A protein surface that mixes long, charged side chains with exposed nonpolar groups sets a binder a double problem: it must cover the nonpolar parts without stripping water from charges it cannot pair. The site considered here, on a bacterial YcfA family protein, is such a surface, built from strands, loops and the end of a helix. The binder is a nanobody. All structures are models, and each effect on binding is read from a computed interface score rather than an experiment.

The target sequence is MARTPRLYETRALIRRLEQDGWIGRPGKGDHIVFRHPTRTGRVVVDPGKKEIPIGTLRAIYRMAGWEW

The starting nanobody is QVQLQESGGGLVQAGGSLRLSCAASGRTESIDAMGWYRQAPGKEREFVATIEDGDGTNYADSVKGRFTISRDNAKNTVYLQMNSLKPEDTAVYYCAAIEIRDKESDGDFEFIPYWGQGTQVTVSS

Predicted complex (target, then binder):
């Protein structure tokens, strides 16, 4: 019954995206839009939230191609 | 409209160093970031390092502390200093130049990537 800790903290999530080659730019409002040069997905993060809700986090993992 | 010329690849023993160069020409004023990607046989092309116009840098976890990306002041040549090389670093290394275009007024954007032809790095054990 092992599970990998998920990156609920917004800063940790952003750092993981950047380490995986995602590049962020300001989006609508204070959100950040991430794109990747070799992937077709788009990830949107609210940097004003300390933590990411689990449903939103799962969608981000799917877009980034990470194991949930 | 943007041409990229890589150089500096070759064969090196484990623990050794290499410095890759990538010279950009053409419409380079539109380039927002440059970087390095690599592709080992049978694997997908993977991110190595990027440097943005503001000199912000990012590295893949697997190379952090060993590789350093840098750029000359004219902003048309980027370098990848590769130290403490391992056999796992063996790959074709591609230079990338990335143009960022806003798509619409909704705050979205798209990447227009330009790729070099690649330079082989082989690290023998």
């Amino acid at each position: 019954m092992a599970r990998t800790p998920r990156l609920y903290e917004t800063r940790a999530l952003i750092r993981r995206l950047e380490q995986d080659g995602w590049i962020g730019r300001p989006g609508k409002g204070d959100h950040i839009v991430f794109r990747h040069p070799t992937r077709t997905g788009r990830v949107v993060v609210d940097p004003g939230k300390k933590e990411i809700p689990i449903g939103t986090l799962r969608a981000i993992y799917r877009m980034a191609g990470w194991e949930w | 409209q943007v041409q990229l010329q890589e150089s500096g690849g070759g064969l090196v023993q484990a623990g050794g160093s290499l410095r890759l160069s990538c010279a950009a020409s053409g419409r380079t004023e539109s380039i927002d970031a440059m970087g390095w990607y690599r592709q080992a046989p049978g694997k997908e092309r993977e991110f190595v390092a990027t440097i943005e116009d503001g000199d912000g840098t990012n590295y893949a976890d697997s190379v952090k502390g060993r590789f350093t990306i840098s750029r000359d002041n004219a902003k048309n040549t980027v370098y990848l200093q590769m130290n403490s090389l391992k056999p796992e670093d063996t790959a074709v290394y591609y230079c990338a130049a990335i143009e960022i275009r806003d798509k619409e007024s909704d705050g979205d954007f798209e990447f227009i990537p330009y790729w070099g032809q690649g330079t082989q790095v082989t690290v023998s054990s």

Numbering runs sequentially along each chain and follows no antibody scheme. Replacements are always in the binder, and each mutant is made from, and compared with, the current lead. At first this is the starting nanobody, which cannot be placed reliably on the target.

The first mutant combines D108G and F109I in CDR3, where neither original residue has contacts we can trust. It is inferior by the score. A charge and an aromatic ring are gone, but with the placement still uncertain, contacts cannot explain the loss.

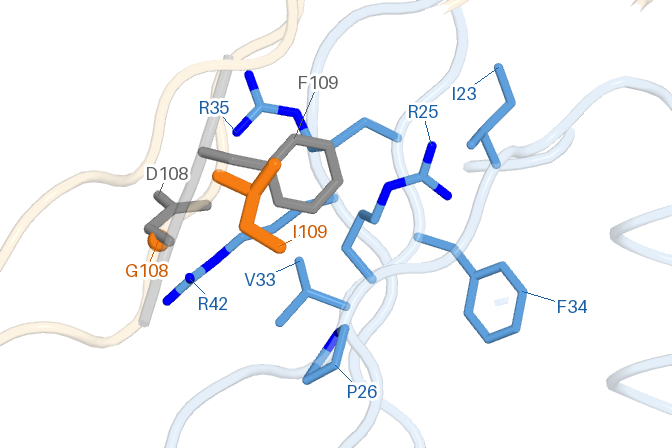
Binder replacements D108G and F109I, with old side chains gray, new ones orange and target residues, including R25, F34, R35 and R42, blue. In every panel, a dashed line is a polar contact in that particular model; some don't hold up in repeat predictions, and the text doesn't count them.

F109D exchanges the same phenylalanine, its partners unknown, for a small acid. The score is about the same. This mutant also lacks a dependable orientation, so it says little about what the position prefers.

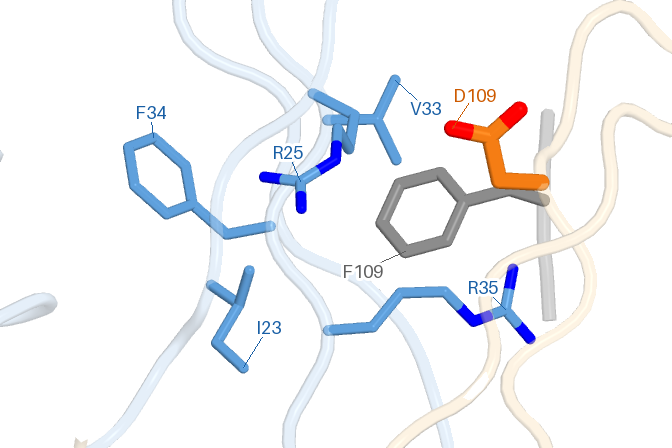
F109D with target I23, R25, V33, F34 and R35.

F111V and P113D shrink one CDR3 side chain and trade a proline for an acid, again with no known contacts beforehand. By the score, the pair is inferior. No reliable complex emerges, and the two replacements cannot be judged separately.

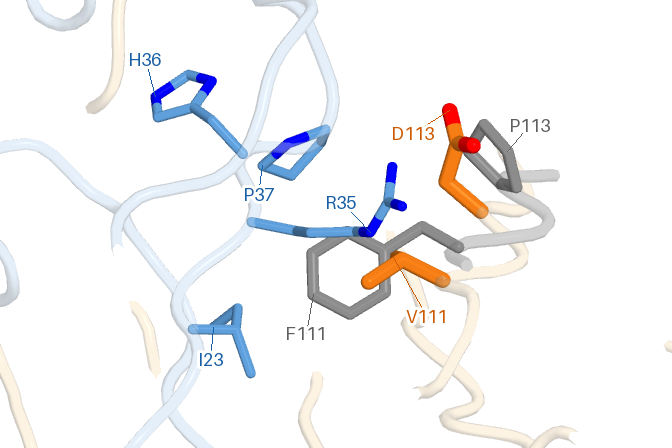
F111V and P113D with target I23, R35, H36 and P37.

F111L turns that same unplaced phenylalanine into a branched aliphatic residue. The mutant is far superior by the score and becomes the current lead. The nanobody now takes a defined position, with L111 nestled against target I23, R35, H36 and P37. Leucine probably fits this patch better than a bulky, flat ring, while reaching farther than valine.

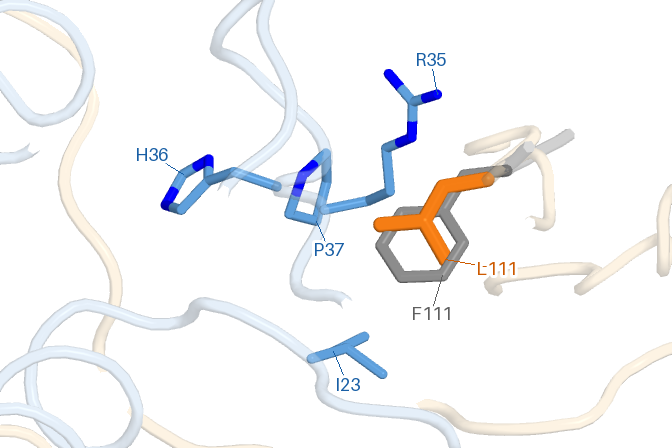
F111L with target I23, R35, H36 and P37.

Next come N58Y in CDR2 and D102E in CDR3. The asparagine grazes target E18, and the aspartate only just reaches target R25. The score hardly moves, and neither replacement is kept. Y58 rests against E18, whereas E102 has no lasting partner; the effects may cancel, or both may be small.

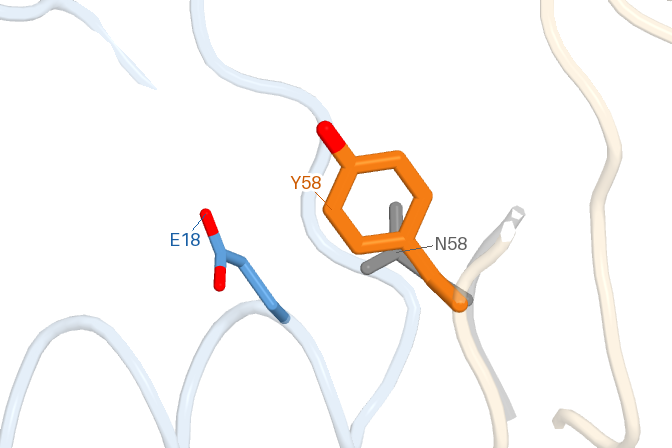
N58Y with target E18.

E104Y replaces a CDR3 glutamate that makes no persistent contact. The result is level with the current lead. Tyrosine finds no partner either, which suggests that this position lies outside the interface.

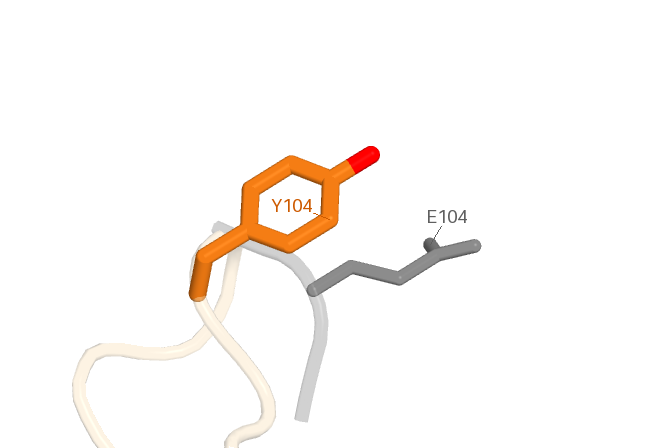
E104Y, with no target residue near enough to draw.

S105G and D108T alter two more CDR3 residues. S105 brushes target K28, while D108 forms salt bridges with target R35 and R42 and lies against the latter. This mutant is inferior by the score. Glycine loses touch with the target, and threonine keeps only a glancing contact with R42. The likelier cause is the lost carboxylate, since a neutral hydroxyl cannot balance the arginines, although the serine replacement may contribute.

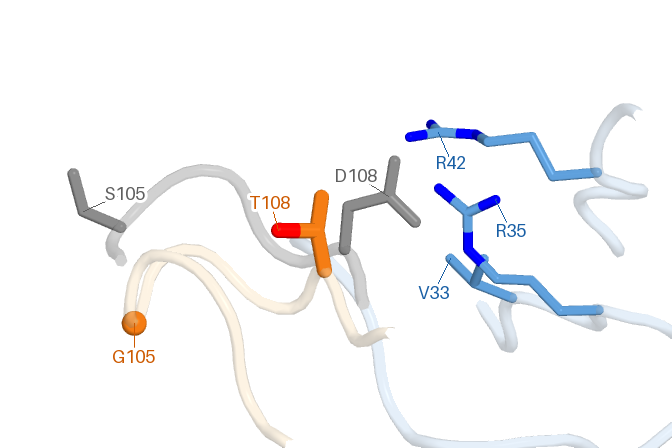
S105G and D108T with target V33, R35 and R42.

E52S in CDR2 is paired with G107Y in CDR3. E52 has no stable contact, and G107 lightly touches target G27, K28, V33 and R42. The combination is superior by the score, so both join L111 in the current lead. S52 still has no partner, but Y107 lies against G27 and K28 and makes a backbone hydrogen bond to R42. A target glycine leaves its backbone exposed, and lysine offers a hydrocarbon stem, so together they plausibly make a good seat for a ring. This mutant alone cannot divide the credit.

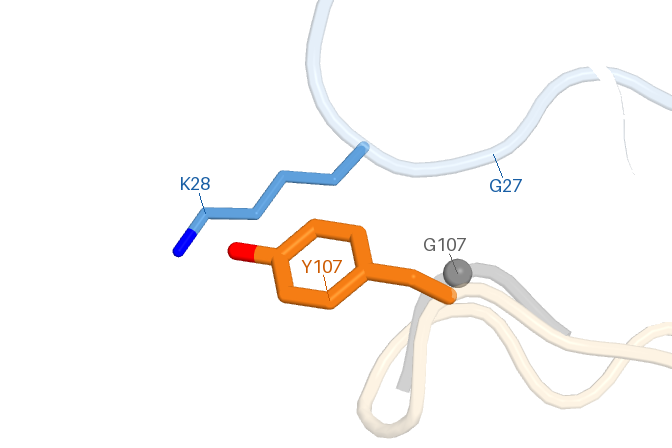
G107Y with target G27 and K28.

L111Y puts a phenol ring where leucine meets target I23, R35, H36 and P37. It is far inferior by the score, and the modelled complex loses its defined arrangement. Recall that phenylalanine here also gives no reliable placement: the patch appears to accommodate aromatic rings poorly.

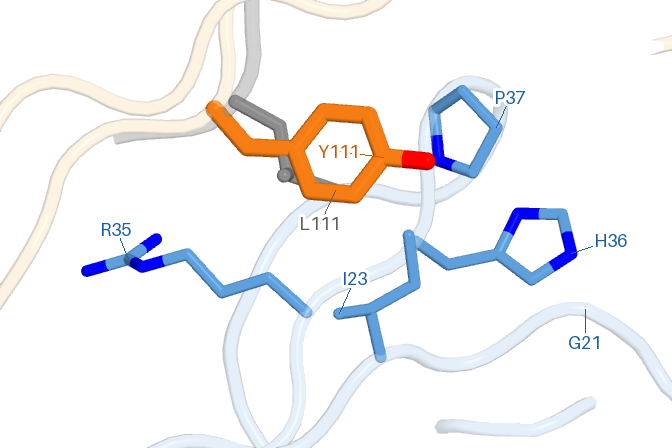
L111Y with target G21, I23, R35, H36 and P37.

N58Y now appears alone, in a current lead whose asparagine already sits against target E18. The score is essentially unchanged, and asparagine stays. Tyrosine meets the same glutamate, so its extra bulk seems to add nothing useful.

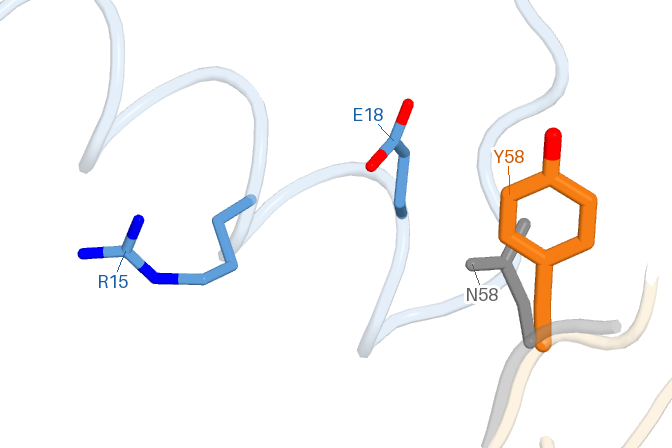
N58Y with target R15 and E18.

Y107G with L111E removes the ring lying on target G27 and K28 and puts an acid in place of the leucine on the target's I23 patch. By the score, this mutant is far inferior, and it can no longer be positioned with confidence. Burying a carboxylate against nonpolar groups is probably costly, even beside an arginine. Because an earlier lead holds its position with G107, suspicion falls mainly on E111.

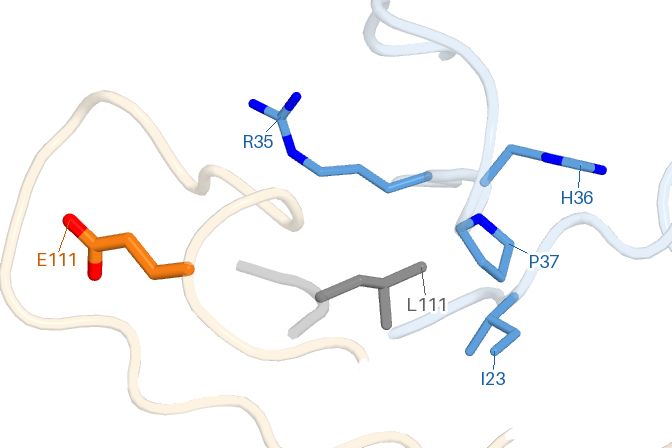
L111E laid onto the earlier design's pose, with target I23, R35, H36 and P37.

E104Y is tried on this lead too, where the glutamate still lacks a steady partner. The score shows no real difference. Tyrosine again fails to engage the target and is not retained.

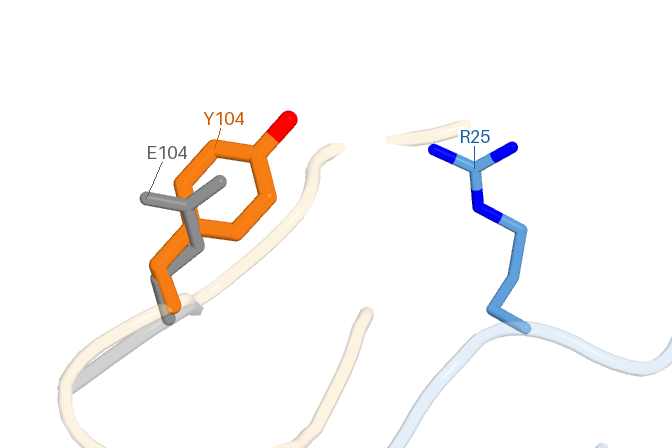
E104Y with target R25.

E29S removes a CDR1 charge that has no regular contact with the target. Mutant and current lead score about equally, so the lead stands. Serine makes no contact either; an acid without a partner apparently matters little.

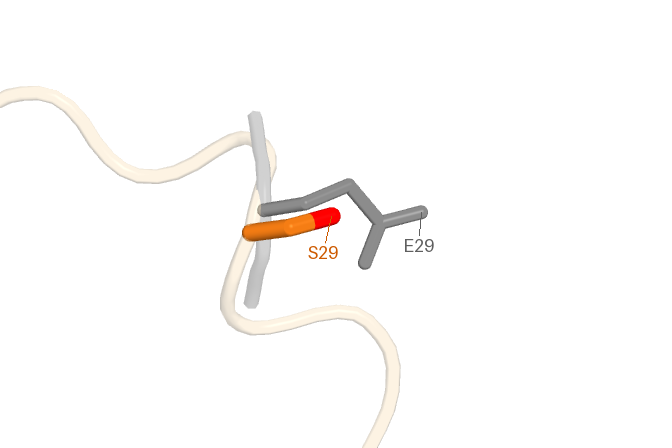
E29S, with no target residue within drawing range.

I100V and L111Y shorten a CDR3 isoleucine that leans on target R25 and enlarge the leucine that meets target I23, R35, H36 and P37. The pair is far inferior by the score, leaving no trustworthy complex. L111Y does as much by itself, so we learn little about valine at position 100.

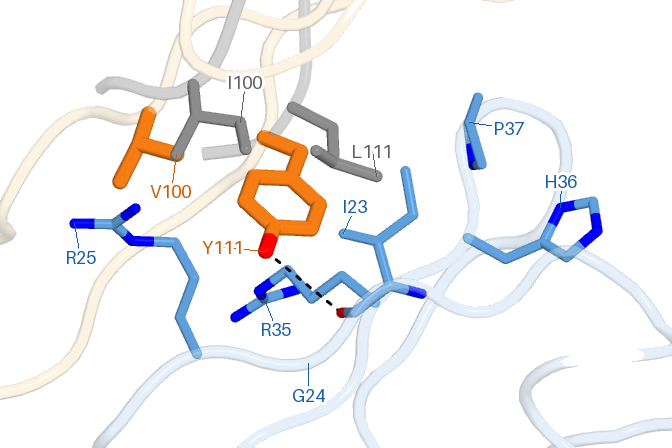
I100V and L111Y with target I23, R25, R35, H36 and P37.

D102G deletes a side chain that, in the current lead, forms a salt bridge with target R25. The mutant is inferior by the score. Glycine makes no lasting contact, and the loss spreads: binder I100 leaves R25, and binder Y107 loses its backbone hydrogen bond to target R42. The charge pair may help hold the loop in shape, and glycine's flexibility may loosen it further.

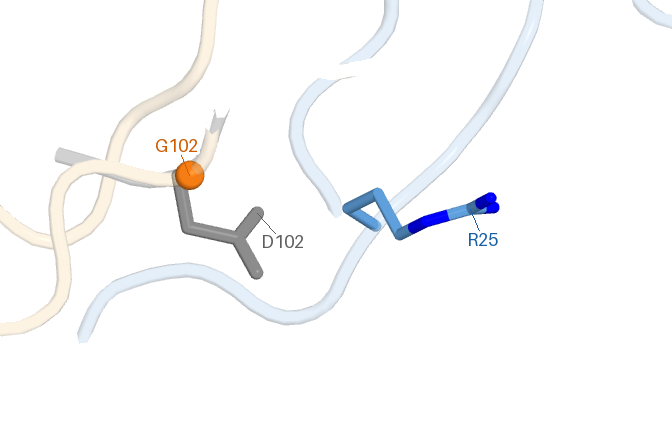
D102G with target R25.

D102E lengthens the acid paired with target R25, while E110S replaces a CDR3 glutamate with no steady contact. The score stays about level, and neither is carried forward. E102 preserves the salt bridge, and S110 remains unengaged, suggesting that charge matters more than length at position 102. Binder Y107 loses its backbone hydrogen bond here too, so that bond appears dispensable.

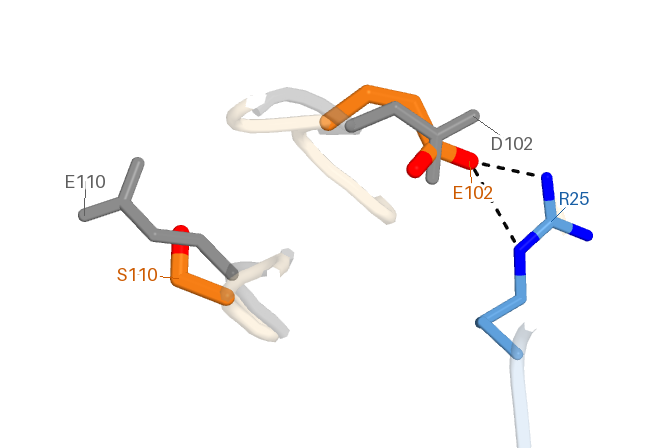
D102E and E110S with target R25.

D102E is also combined with Y107G, changing both the partner of target R25 and the tyrosine that contacts target G27, K28 and R42. By the score, the mutant is inferior. E102 keeps the salt bridge, but G107 only skims G27, K28, V33 and R42. Since the longer acid is tolerated in the preceding mutant, the missing ring is the probable cause. This also points to G107Y as the source of the earlier gain.

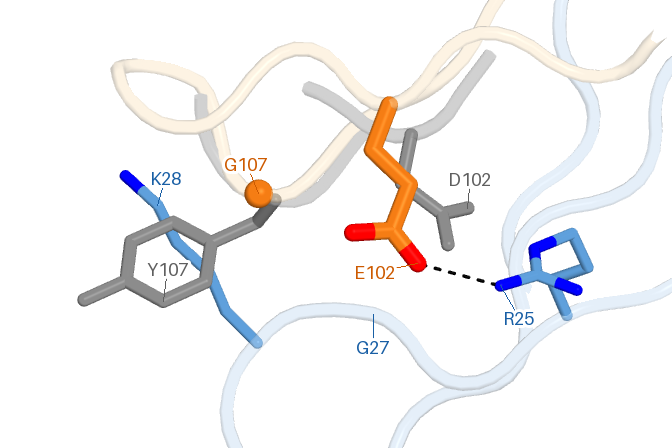
D102E and Y107G with target R25, G27 and K28.

The best design overall carries E52S, G107Y and F111L. It is far superior to the starting nanobody by the score, and its interface is predicted with moderate confidence.

Its sequence is QVQLQESGGGLVQAGGSLRLSCAASGRTESIDAMGWYRQAPGKEREFVATISDGDGTNYADSVKGRFTISRDNAKNTVYLQMNSLKPEDTAVYYCAAIEIRDKESDYDFELIPYWGQGTQVTVSS

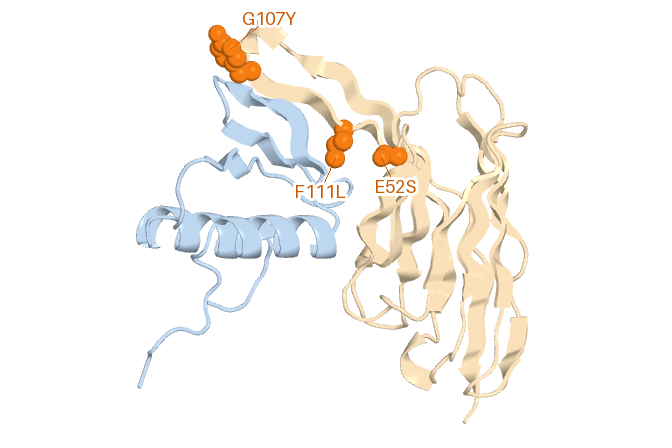
The whole final complex, with the target pale blue, the binder pale orange and the side chains that differ from the start as orange spheres.

The predictions favor a binder that uses CDR3 both to cover this target's nonpolar groups and to pair with its arginines. The clearest preference is for leucine at binder position 111, against target I23, R35, H36 and P37. Tyrosine is favored at 107, over target G27 and K28. Acids are favored where they meet an arginine: aspartate or glutamate at 102 for target R25, and probably aspartate at 108 for target R35 and R42.

Other modelled contacts surround this core, though their preferences are less well tested. Binder F109 lies on target R25, V33, F34 and R35, with a backbone hydrogen bond to R35, while binder I98, I100 and P113 cover target I23, R25 and P37, respectively. From the framework, Y37 meets target P37, F47 meets target Q19 to G21, W115 meets target T38, and E44 pairs with target R39. Binder position 58 accepts asparagine or tyrosine against target E18, and the replacements at 29, 104 and 110 appear to make little difference. For stronger predicted binding, avoid an aromatic ring or an acid at 111, glycine at 102 or 107, and loss of the carboxylate at 108.